Side-chain swaps in a minibinder against bis(5'-nucleosyl)-tetraphosphatase

The target, the asymmetrical bis(5'-nucleosyl)-tetraphosphatase from Bacillota: MKSEKSCGAIVLSPGHTNRKVLLIKHENGGHWAFPKGHVENDETEVETALREIKEETGLDADLSTAFRKSVSYSPAPGVMKEVVYFIAFAHTETIEKQDAEVTDFAWMPFNEALQAITYENDKSILQSAIDFIEGVKN

The starting minibinder, 67 residues long: QEEEEYKIREISAEEAEEIIKKAKKDPKAKIFPLISKGGPSILVLFKNVSLIFNKKNKKAYLYELLN

Folding the sequences together gives this model.
């Protein structure tokens, strides 16, 4: 049995009440997703998330660990994968694409992001993040 | 759909602590403990501003809504 672990974040734009969420698109995927990547070397979950945000988008951000959601699934026989998401607050909206495989990015208002995201698990995670930011607990 | 325009301003730690003090008295304000590369920080949503304040290096940035 092999296990894989990735960490990422729902990255929110600077602002006050009408923040946008960052979605990225990879060359081979064609779907909008949150920034994330594999845990490397003995990194913590927080270290992984901040590194992957910086690597994929160039953004500096601050994380809230009070929001932590994970999903686990089997992407292949004999493999279990966990993805952990935090909320991150970006300091700017300026993207410096760092990874040649990232083909697009967008800052979307919450309702547009909910519609653009393909996978139901990602929609559910975004809704939970919206509820957390607006002070509503699930 | 709504767009927000904001101005970013670095402020003193003293000014940041005054904003935090006022925000703690306002039930509509929100305070989020955060972690950054520079150590622990907080996000404060108070009236028409957002404040990010790093408790270790005492740097503070105010994001003020323009419209």
């Amino acid at each position: 049995m092999k296990s894989e672990k990735s960490c990422g974040a729902i990255v929110l734009s600077p602002g006050h009440t009408n923040r946008k969420v960052l979605l990225i698109k990879h060359e081979n995927g064609g779907h909008w997703a949150f920034p994330k990547g594999h845990v490397e070397n003995d990194e913590t979950e927080v270290e992984t998330a901040l590194r992957e945000i910086k690597e994929e988008t160039g953004l500096d951000a601050d994380l809230s660990t009070a929001f932590r959601k994970s999903v686990s699934y089997s992407p292949a026989p004999g493999v279990m994968k966990e993805v952990v998401y935090f909320i991150a607050f970006a300091h700017t909206e300026t993207i410096e694409k760092q990874d040649a495989e990232v083909t697009d990015f967008a800052w979307m208002p919450f309702n547009e992001a909910l519609q653009a995201i393909t996978y139901e698990n990602d929609k559910s995670i975004l809704q939970s993040a919206i509820d957390f930011i607006e002070g509503v607990k699930n | 759909q709504e767009e927000e325009e904001y101005k970013i301003r670095e402020i003193s730690a003293e000014e940041a602590e005054e904003i935090i003090k006022k925000a703690k008295k306002d039930p509509k304000a929100k305070i989020f403990p955060l972690i950054s590369k520079g150590g622990p920080s907080i996000l404060v949503l108070f009236k028409n501003v957002s404040l990010i304040f790093n408790k270790k290096n005492k740097k503070a940035y105010l994001y003020e809504l323009l419209n």

The site spanned a target loop from P14 to N18, a strand surface around target D62, L63, S64 and F89, and a helix bearing target F132 and I133. The binder met the loop with E4, Y6, K47, V49, S50 and Y63, the strands with L34, I35, S36, S41 and L43, and the helix with K30 and F32. Below, target residues are always marked as such, and all others are the binder's. Every structure and every effect on binding was computed, and none was measured. Each trial began from the best design so far, called the parent.

Trial 1 was L43→K + N48→I + V49→F. L43 lay against target F89, N48 grazed target H16, and the V49 backbone hydrogen-bonded to that histidine. The variant ranked far worse. The binder shifted, and although K43 still met target F89, F49 had no lasting contact and Y6 left target P14. A charge beside an aromatic patch or extra bulk at 49 may have been responsible, but the swaps were not separated.

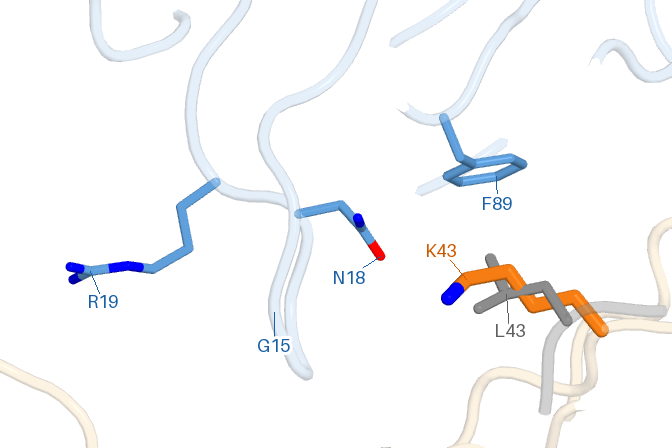
L43→K near target G15, N18, R19 and F89, with the old side chain in gray, the new one in orange and target residues in blue. In every panel, a dashed line is a polar contact in that particular model; some don't hold up in repeat predictions, and the text doesn't count them.

Trial 2 combined E2→K + Y6→W + L45→Y. Y6, on the first strand, rested on target P14, while E2 only brushed target N18, and L45 target H16 and R19. The result was a predicted loss. K2 found no partner, W6 moved to target G15 and H16, and Y45 met target H16 and hydrogen-bonded to target R19. S50 lost its bond to the target G15 backbone, so the larger rings may have disturbed the fit along the loop.

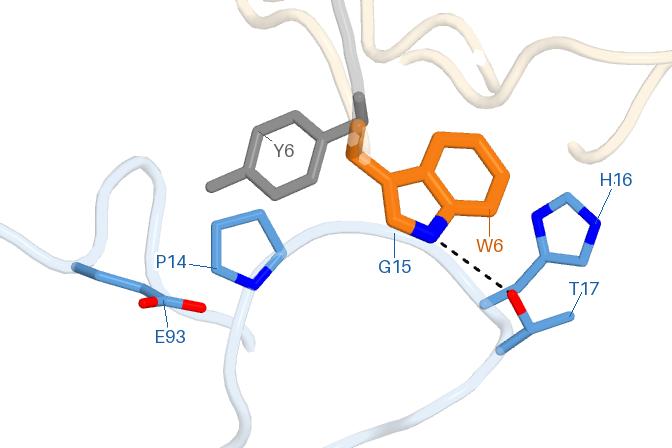
Y6→W beside target P14, G15, H16, T17 and E93.

Trial 3 was L34→M. From the second strand, L34 nestled among target D62, L63, S64 and F89. The variant was predicted to bind far worse, and it could not be placed reliably on the target. Methionine is also hydrophobic, which suggested that this spot depended on leucine's branched shape as well as its greasiness.

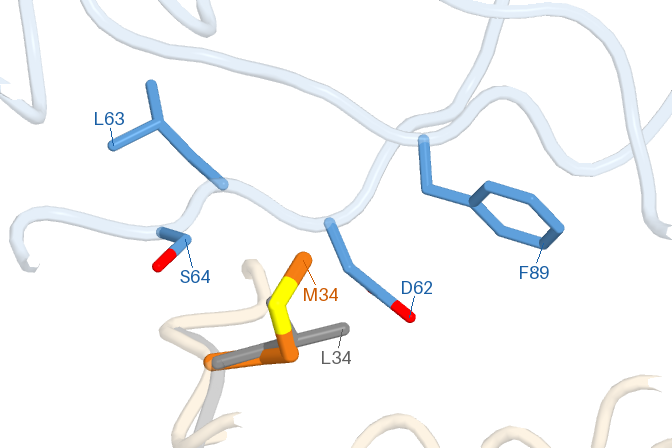
L34→M among target D62, L63, S64 and F89.

Trial 4, K30→R, replaced a second-strand lysine that hydrogen-bonded to the backbone of target I133 and E134. It ranked worse. Arginine bonded to the backbone of target F132 and I133 instead. S36 took over from S41 in bonding to target D62, and Y63 lost its bond to target H91. The charge was unchanged, so the larger head group probably nudged the rest of the sheet.

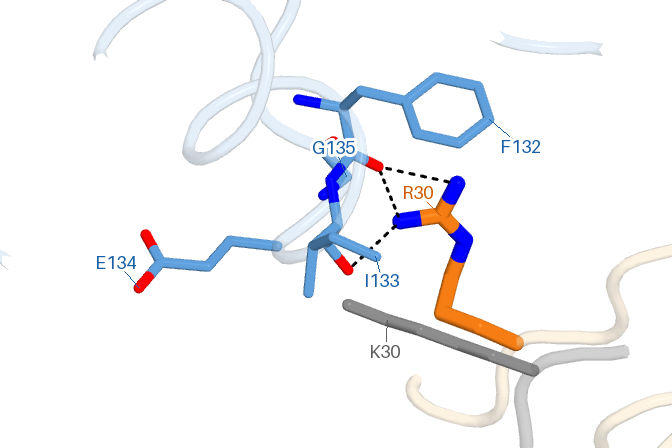
K30→R next to target F132, I133, E134 and G135.

Trial 5 was Y6→W + K30→L + P33→T. Y6 touched target P14, K30 bonded to the backbone of target I133 and E134, and P33 skimmed target L63 and S64. A large predicted loss followed, with no trustworthy model of the complex. Leucine cannot make lysine's side-chain hydrogen bonds, and removing proline could reshape the second strand, but no single swap could be blamed.

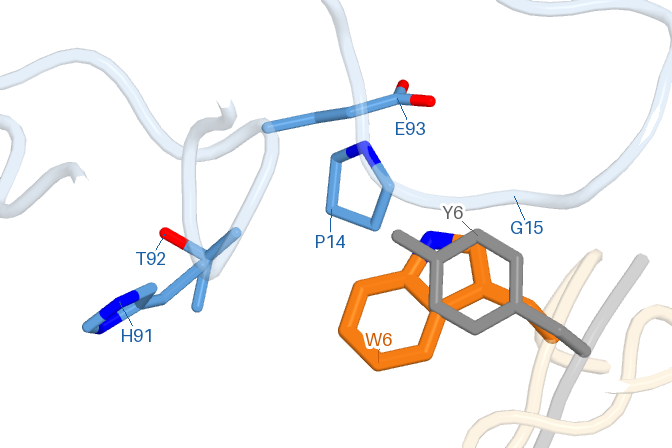
Y6→W laid onto the parent's pose, near target P14, G15, H91, T92 and E93.

Trial 6, Y6→F, removed only the hydroxyl from the ring lying on target P14. This was predicted to destabilize the complex greatly. F6 settled against target G15 and H16, as tryptophan had in trial 2, and S36 gained a bond to target D62. The hydroxyl may have helped position the ring over the proline, since an aromatic ring alone was not enough.

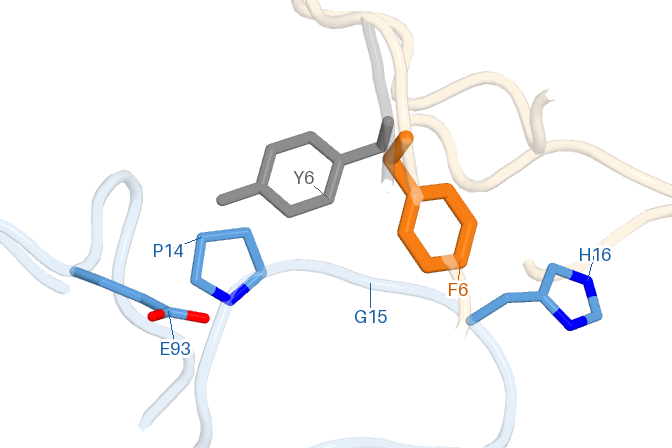
Y6→F with target P14, G15, H16 and E93.

Trial 7 was E4→T. From the binder's N-terminal loop, E4 hydrogen-bonded to the backbone of target H16, T17 and N18 and to the side chains of the latter two. The swap ranked far worse. The binder moved, T4 bonded through its backbone to target E93, and S41, V49 and Y63 lost hydrogen bonds to the target. A carboxylate can gather a loop's amide groups around itself, and threonine probably lacked both the reach and the charge.

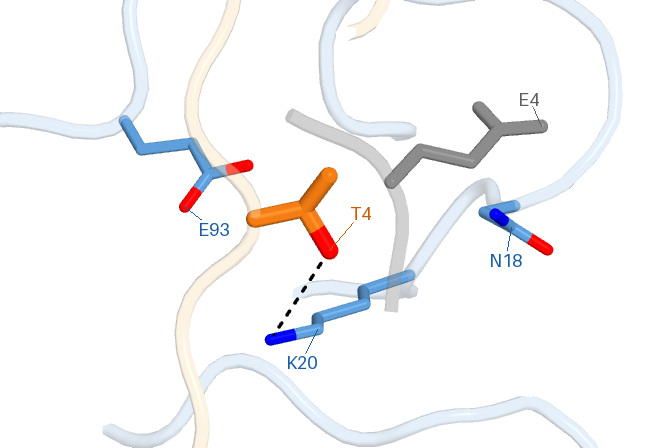
E4→T with the parent laid onto the new pose, showing target N18, K20 and E93.

Trial 8, E5→D, shortened a neighboring loop residue that had no lasting contact with the target. It gave a predicted gain, and D5 was carried forward. Aspartate did not engage the target either, so the contacts did not explain the result.

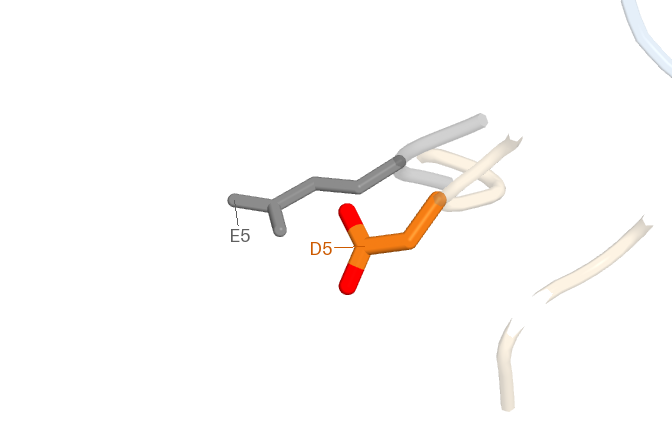
E5→D, with no target residue close enough to be drawn.

Trial 9 was V49→S, on the fourth strand, where the valine backbone bonded to target H16. Predicted binding became far worse. S49 made no stable contact, E4 lost its packing on target H16 and its bond to the target N18 backbone, and S41 let go of target D62. Valine favors strand geometry and may have braced this part of the binder against the loop.

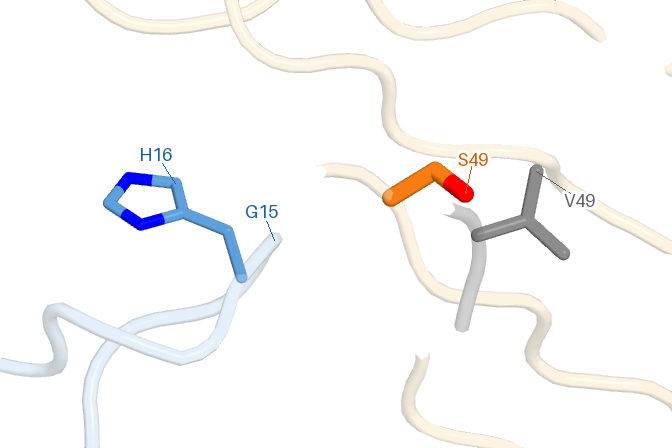
V49→S beside target G15 and H16.

Trial 10, V49→A, trimmed the same valine by target H16 to a methyl group. This too was a large predicted loss. A49 hardly reached the histidine, and E4 lost bonds to the backbone of target H16 and N18. Serine's polarity was therefore unlikely to be the whole problem in trial 9, and valine's size and branching seemed to matter.

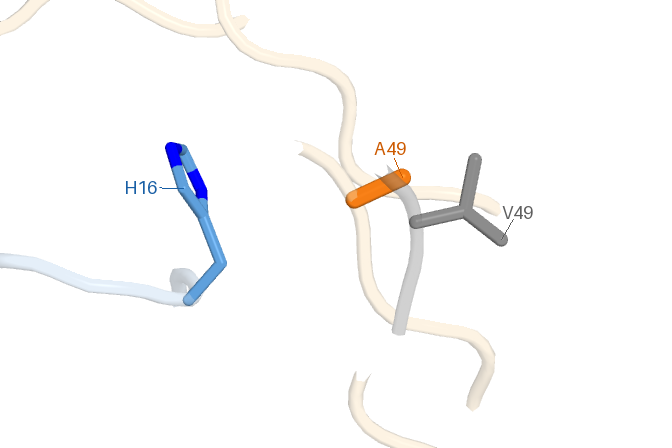
V49→A beside target H16.

Trial 11 made Y6→W alone, in a parent whose tyrosine covered target P14 and G15. It ranked far worse. W6 kept only target G15, and E4 lost bonds to the backbone of target H16 and T17. Like phenylalanine, tryptophan had left the proline, and its bulk may also have loosened the neighboring glutamate's hold.

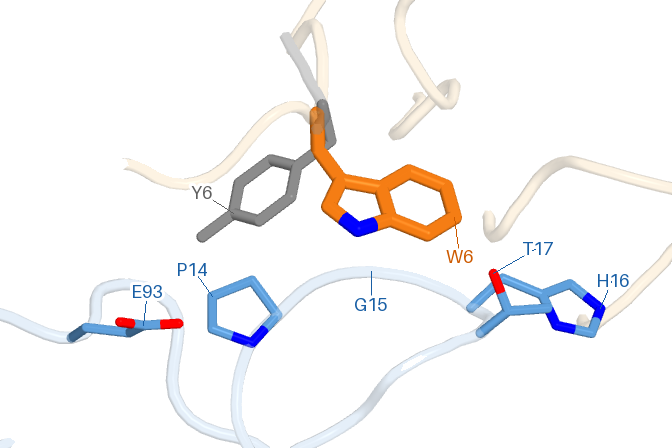
Y6→W near target P14, G15, H16, T17 and E93.

Trial 12 was A23→G + I35→V + K55→L. A23 in the helix and K55 in a loop had no regular target contact, while I35 touched target V46 and paired backbone to backbone with target L63. The variant was predicted to bind better, and all three swaps entered the parent. V35 kept those contacts and also packed against target L63, and K30 bonded to the target E134 backbone. The smaller branched residue may have let the strands sit closer, though the other swaps could have contributed.

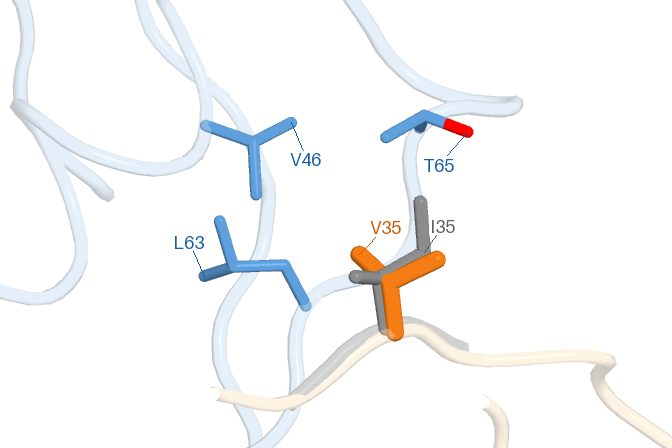
I35→V with target V46, L63 and T65.

Trial 13 combined K30→R + L34→E + I52→M. K30 bonded to the backbone of target I133 and E134, L34 sat among target D62, L63, S64 and F89, and I52 lightly met target D62 and H91. The set ranked far worse and yielded no dependable pose. A buried glutamate beside target D62 was a plausible cause, although K30→R had also cost something alone.

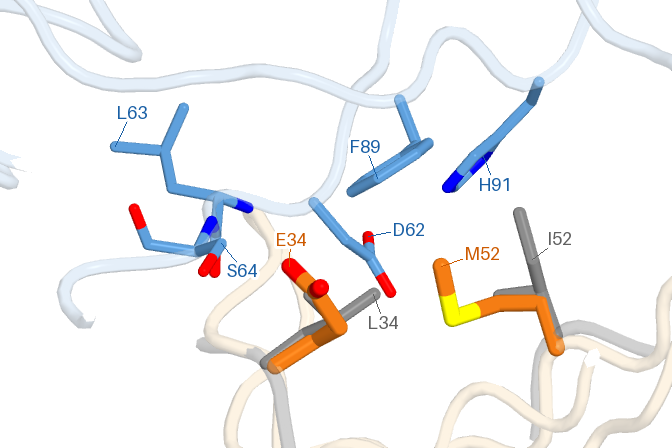
L34→E and I52→M laid onto the parent's pose, with target D62, L63, S64, F89 and H91.

Trial 14, E2→F, changed an N-terminal residue with no settled partner. The outcome was a predicted loss. F2 lay against target S13, P14, T92, E93 and W107, and Q1 and E3 made new contacts too. However, E4 no longer packed against target N18, nor Y6 against target P14, nor V35 against target V46. The new patch apparently came at the expense of more useful contacts.

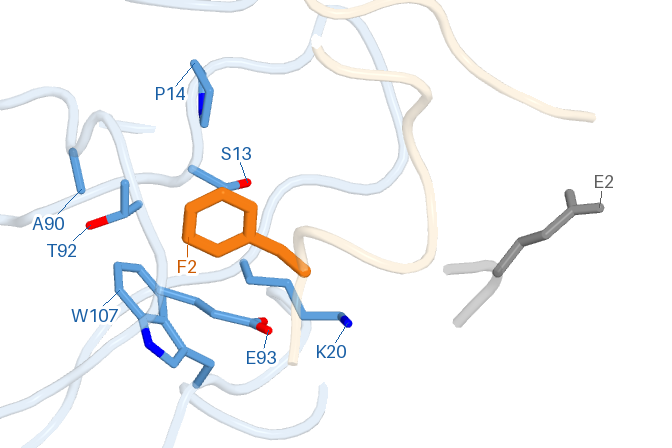
E2→F with the parent laid onto the new pose, near target S13, P14, T92, E93 and W107.

Trial 15 was Y6→W + L34→K + N48→Y. In this parent Y6 rested on target P14 and hydrogen-bonded to target E93, L34 occupied its niche by target L63 and F89, and N48 grazed target H16. The swaps were predicted to destabilize the complex severely, and no credible placement emerged. Tryptophan at 6 had already fared poorly alone, and burying lysine at 34 probably added to the cost, even near an aspartate.

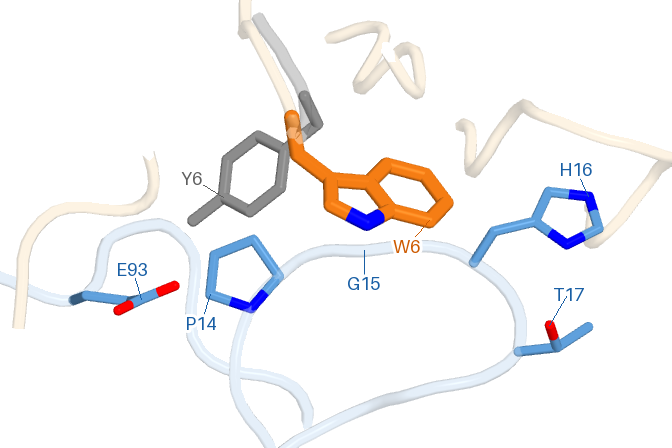
Y6→W laid onto the parent's pose, beside target P14, G15, H16, T17 and E93.

Trial 16 was L45→I, on the third strand, where leucine only skimmed target G15, H16 and R19. It ranked better and became the parent. I45 packed against target H16 and F32 reached target V136, while the V49 backbone bond to target H16 disappeared. Branching nearer the backbone may have suited the strand and aimed the side chain at the histidine. The result also suggested that V49 mattered for more than its hydrogen bond.

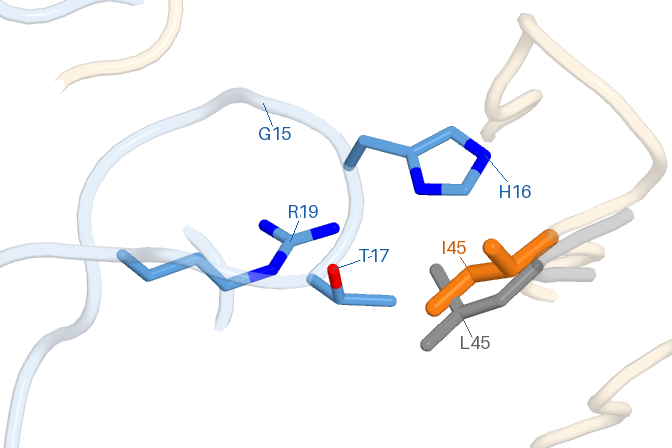
L45→I next to target G15, H16, T17 and R19.

Trial 17, L34→G, removed the side chain lying among target D62, L63, S64 and F89. The predicted loss was large. G34 scarcely met target L63, L43 picked up target D62 and S64, and E4 lost bonds to the backbone of target H16 and T17. The binder seemed to lean into the vacancy and give up part of its hold on the loop.

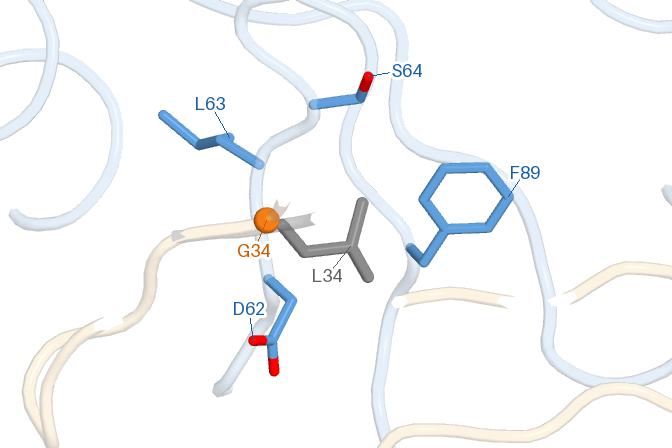
L34→G among target D62, L63, S64 and F89.

Trial 18 was Y6→L + V35→D + V49→Q. Y6 covered target P14 and G15 and bonded to target E93, V35 touched target V46 and paired with target L63, and V49 brushed target H16. The variant ranked far worse, and its position on the target was uncertain. Aspartate is a poor match for a nonpolar strand contact, but positions 6 and 49 had also been sensitive, so the cause remained open.

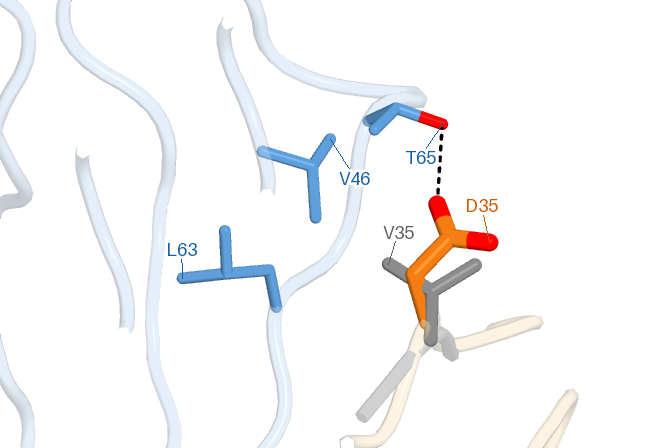
V35→D with target V46, L63 and T65.

Trial 19, Q1→R, replaced the first residue, which made only a glancing contact with target N18. Predicted binding was essentially unchanged, and the parent was kept. R1 held no contact, as might be expected of an exposed chain end.

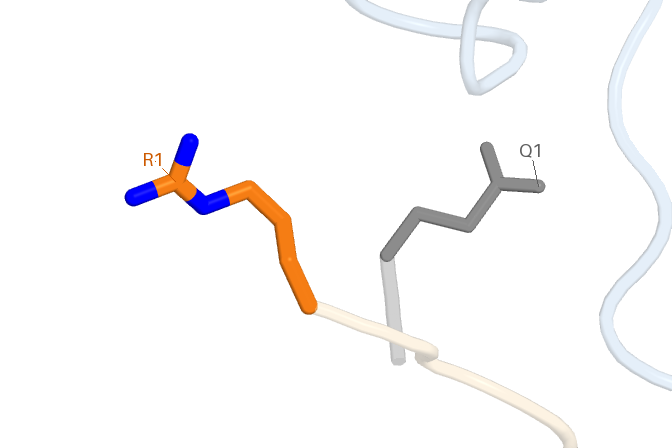
Q1→R with the parent laid onto the new pose and no target residue close enough to be drawn.

The best design came from trial 16 and carried E5→D + A23→G + I35→V + L45→I + K55→L. It ranked far better than the start, with a confidently predicted interface.

Its sequence: QEEEDYKIREISAEEAEEIIKKGKKDPKAKIFPLVSKGGPSILVIFKNVSLIFNLKNKKAYLYELLN

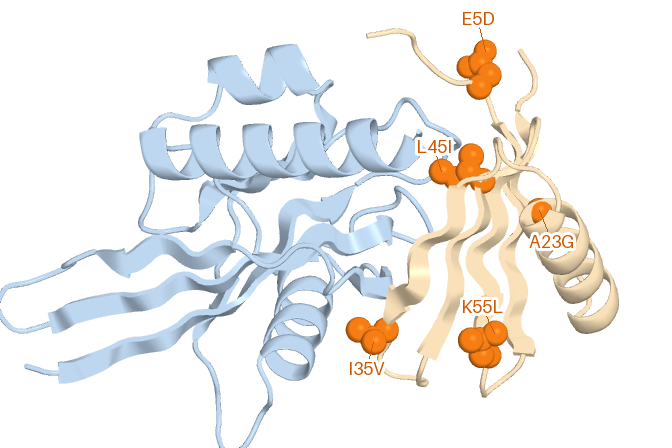
The whole final complex, with the target in pale blue, the binder in pale orange and side chains that differ from the start as orange spheres.

Overall, the predictions favored a binder that held the target's loop and strand surface together. At the loop, they favored glutamate at 4 to bond with target H16, T17 and N18, tyrosine at 6 to cover target P14 and bond to target E93, isoleucine at 45 against target H16, and valine at 49 as likely support. At the strands, they favored leucine at 34 and a branched nonpolar residue at 35 whose backbone paired with target L63. F32 on the target helix, L43 on target F89, S41 at target D62 and Y63 by target P14 and H91 also lined the interface, though none was varied alone. Aspartate at 5 was preferred for reasons the contacts did not reveal.

The predictions disfavored threonine at 4, other rings at 6, arginine at 30, small residues at 49, and methionine or glycine at 34. Charges at 34, 35 and 43 also looked unfavorable, although they appeared only alongside other swaps. Added aromatic contacts brought no predicted gain when existing ones were displaced.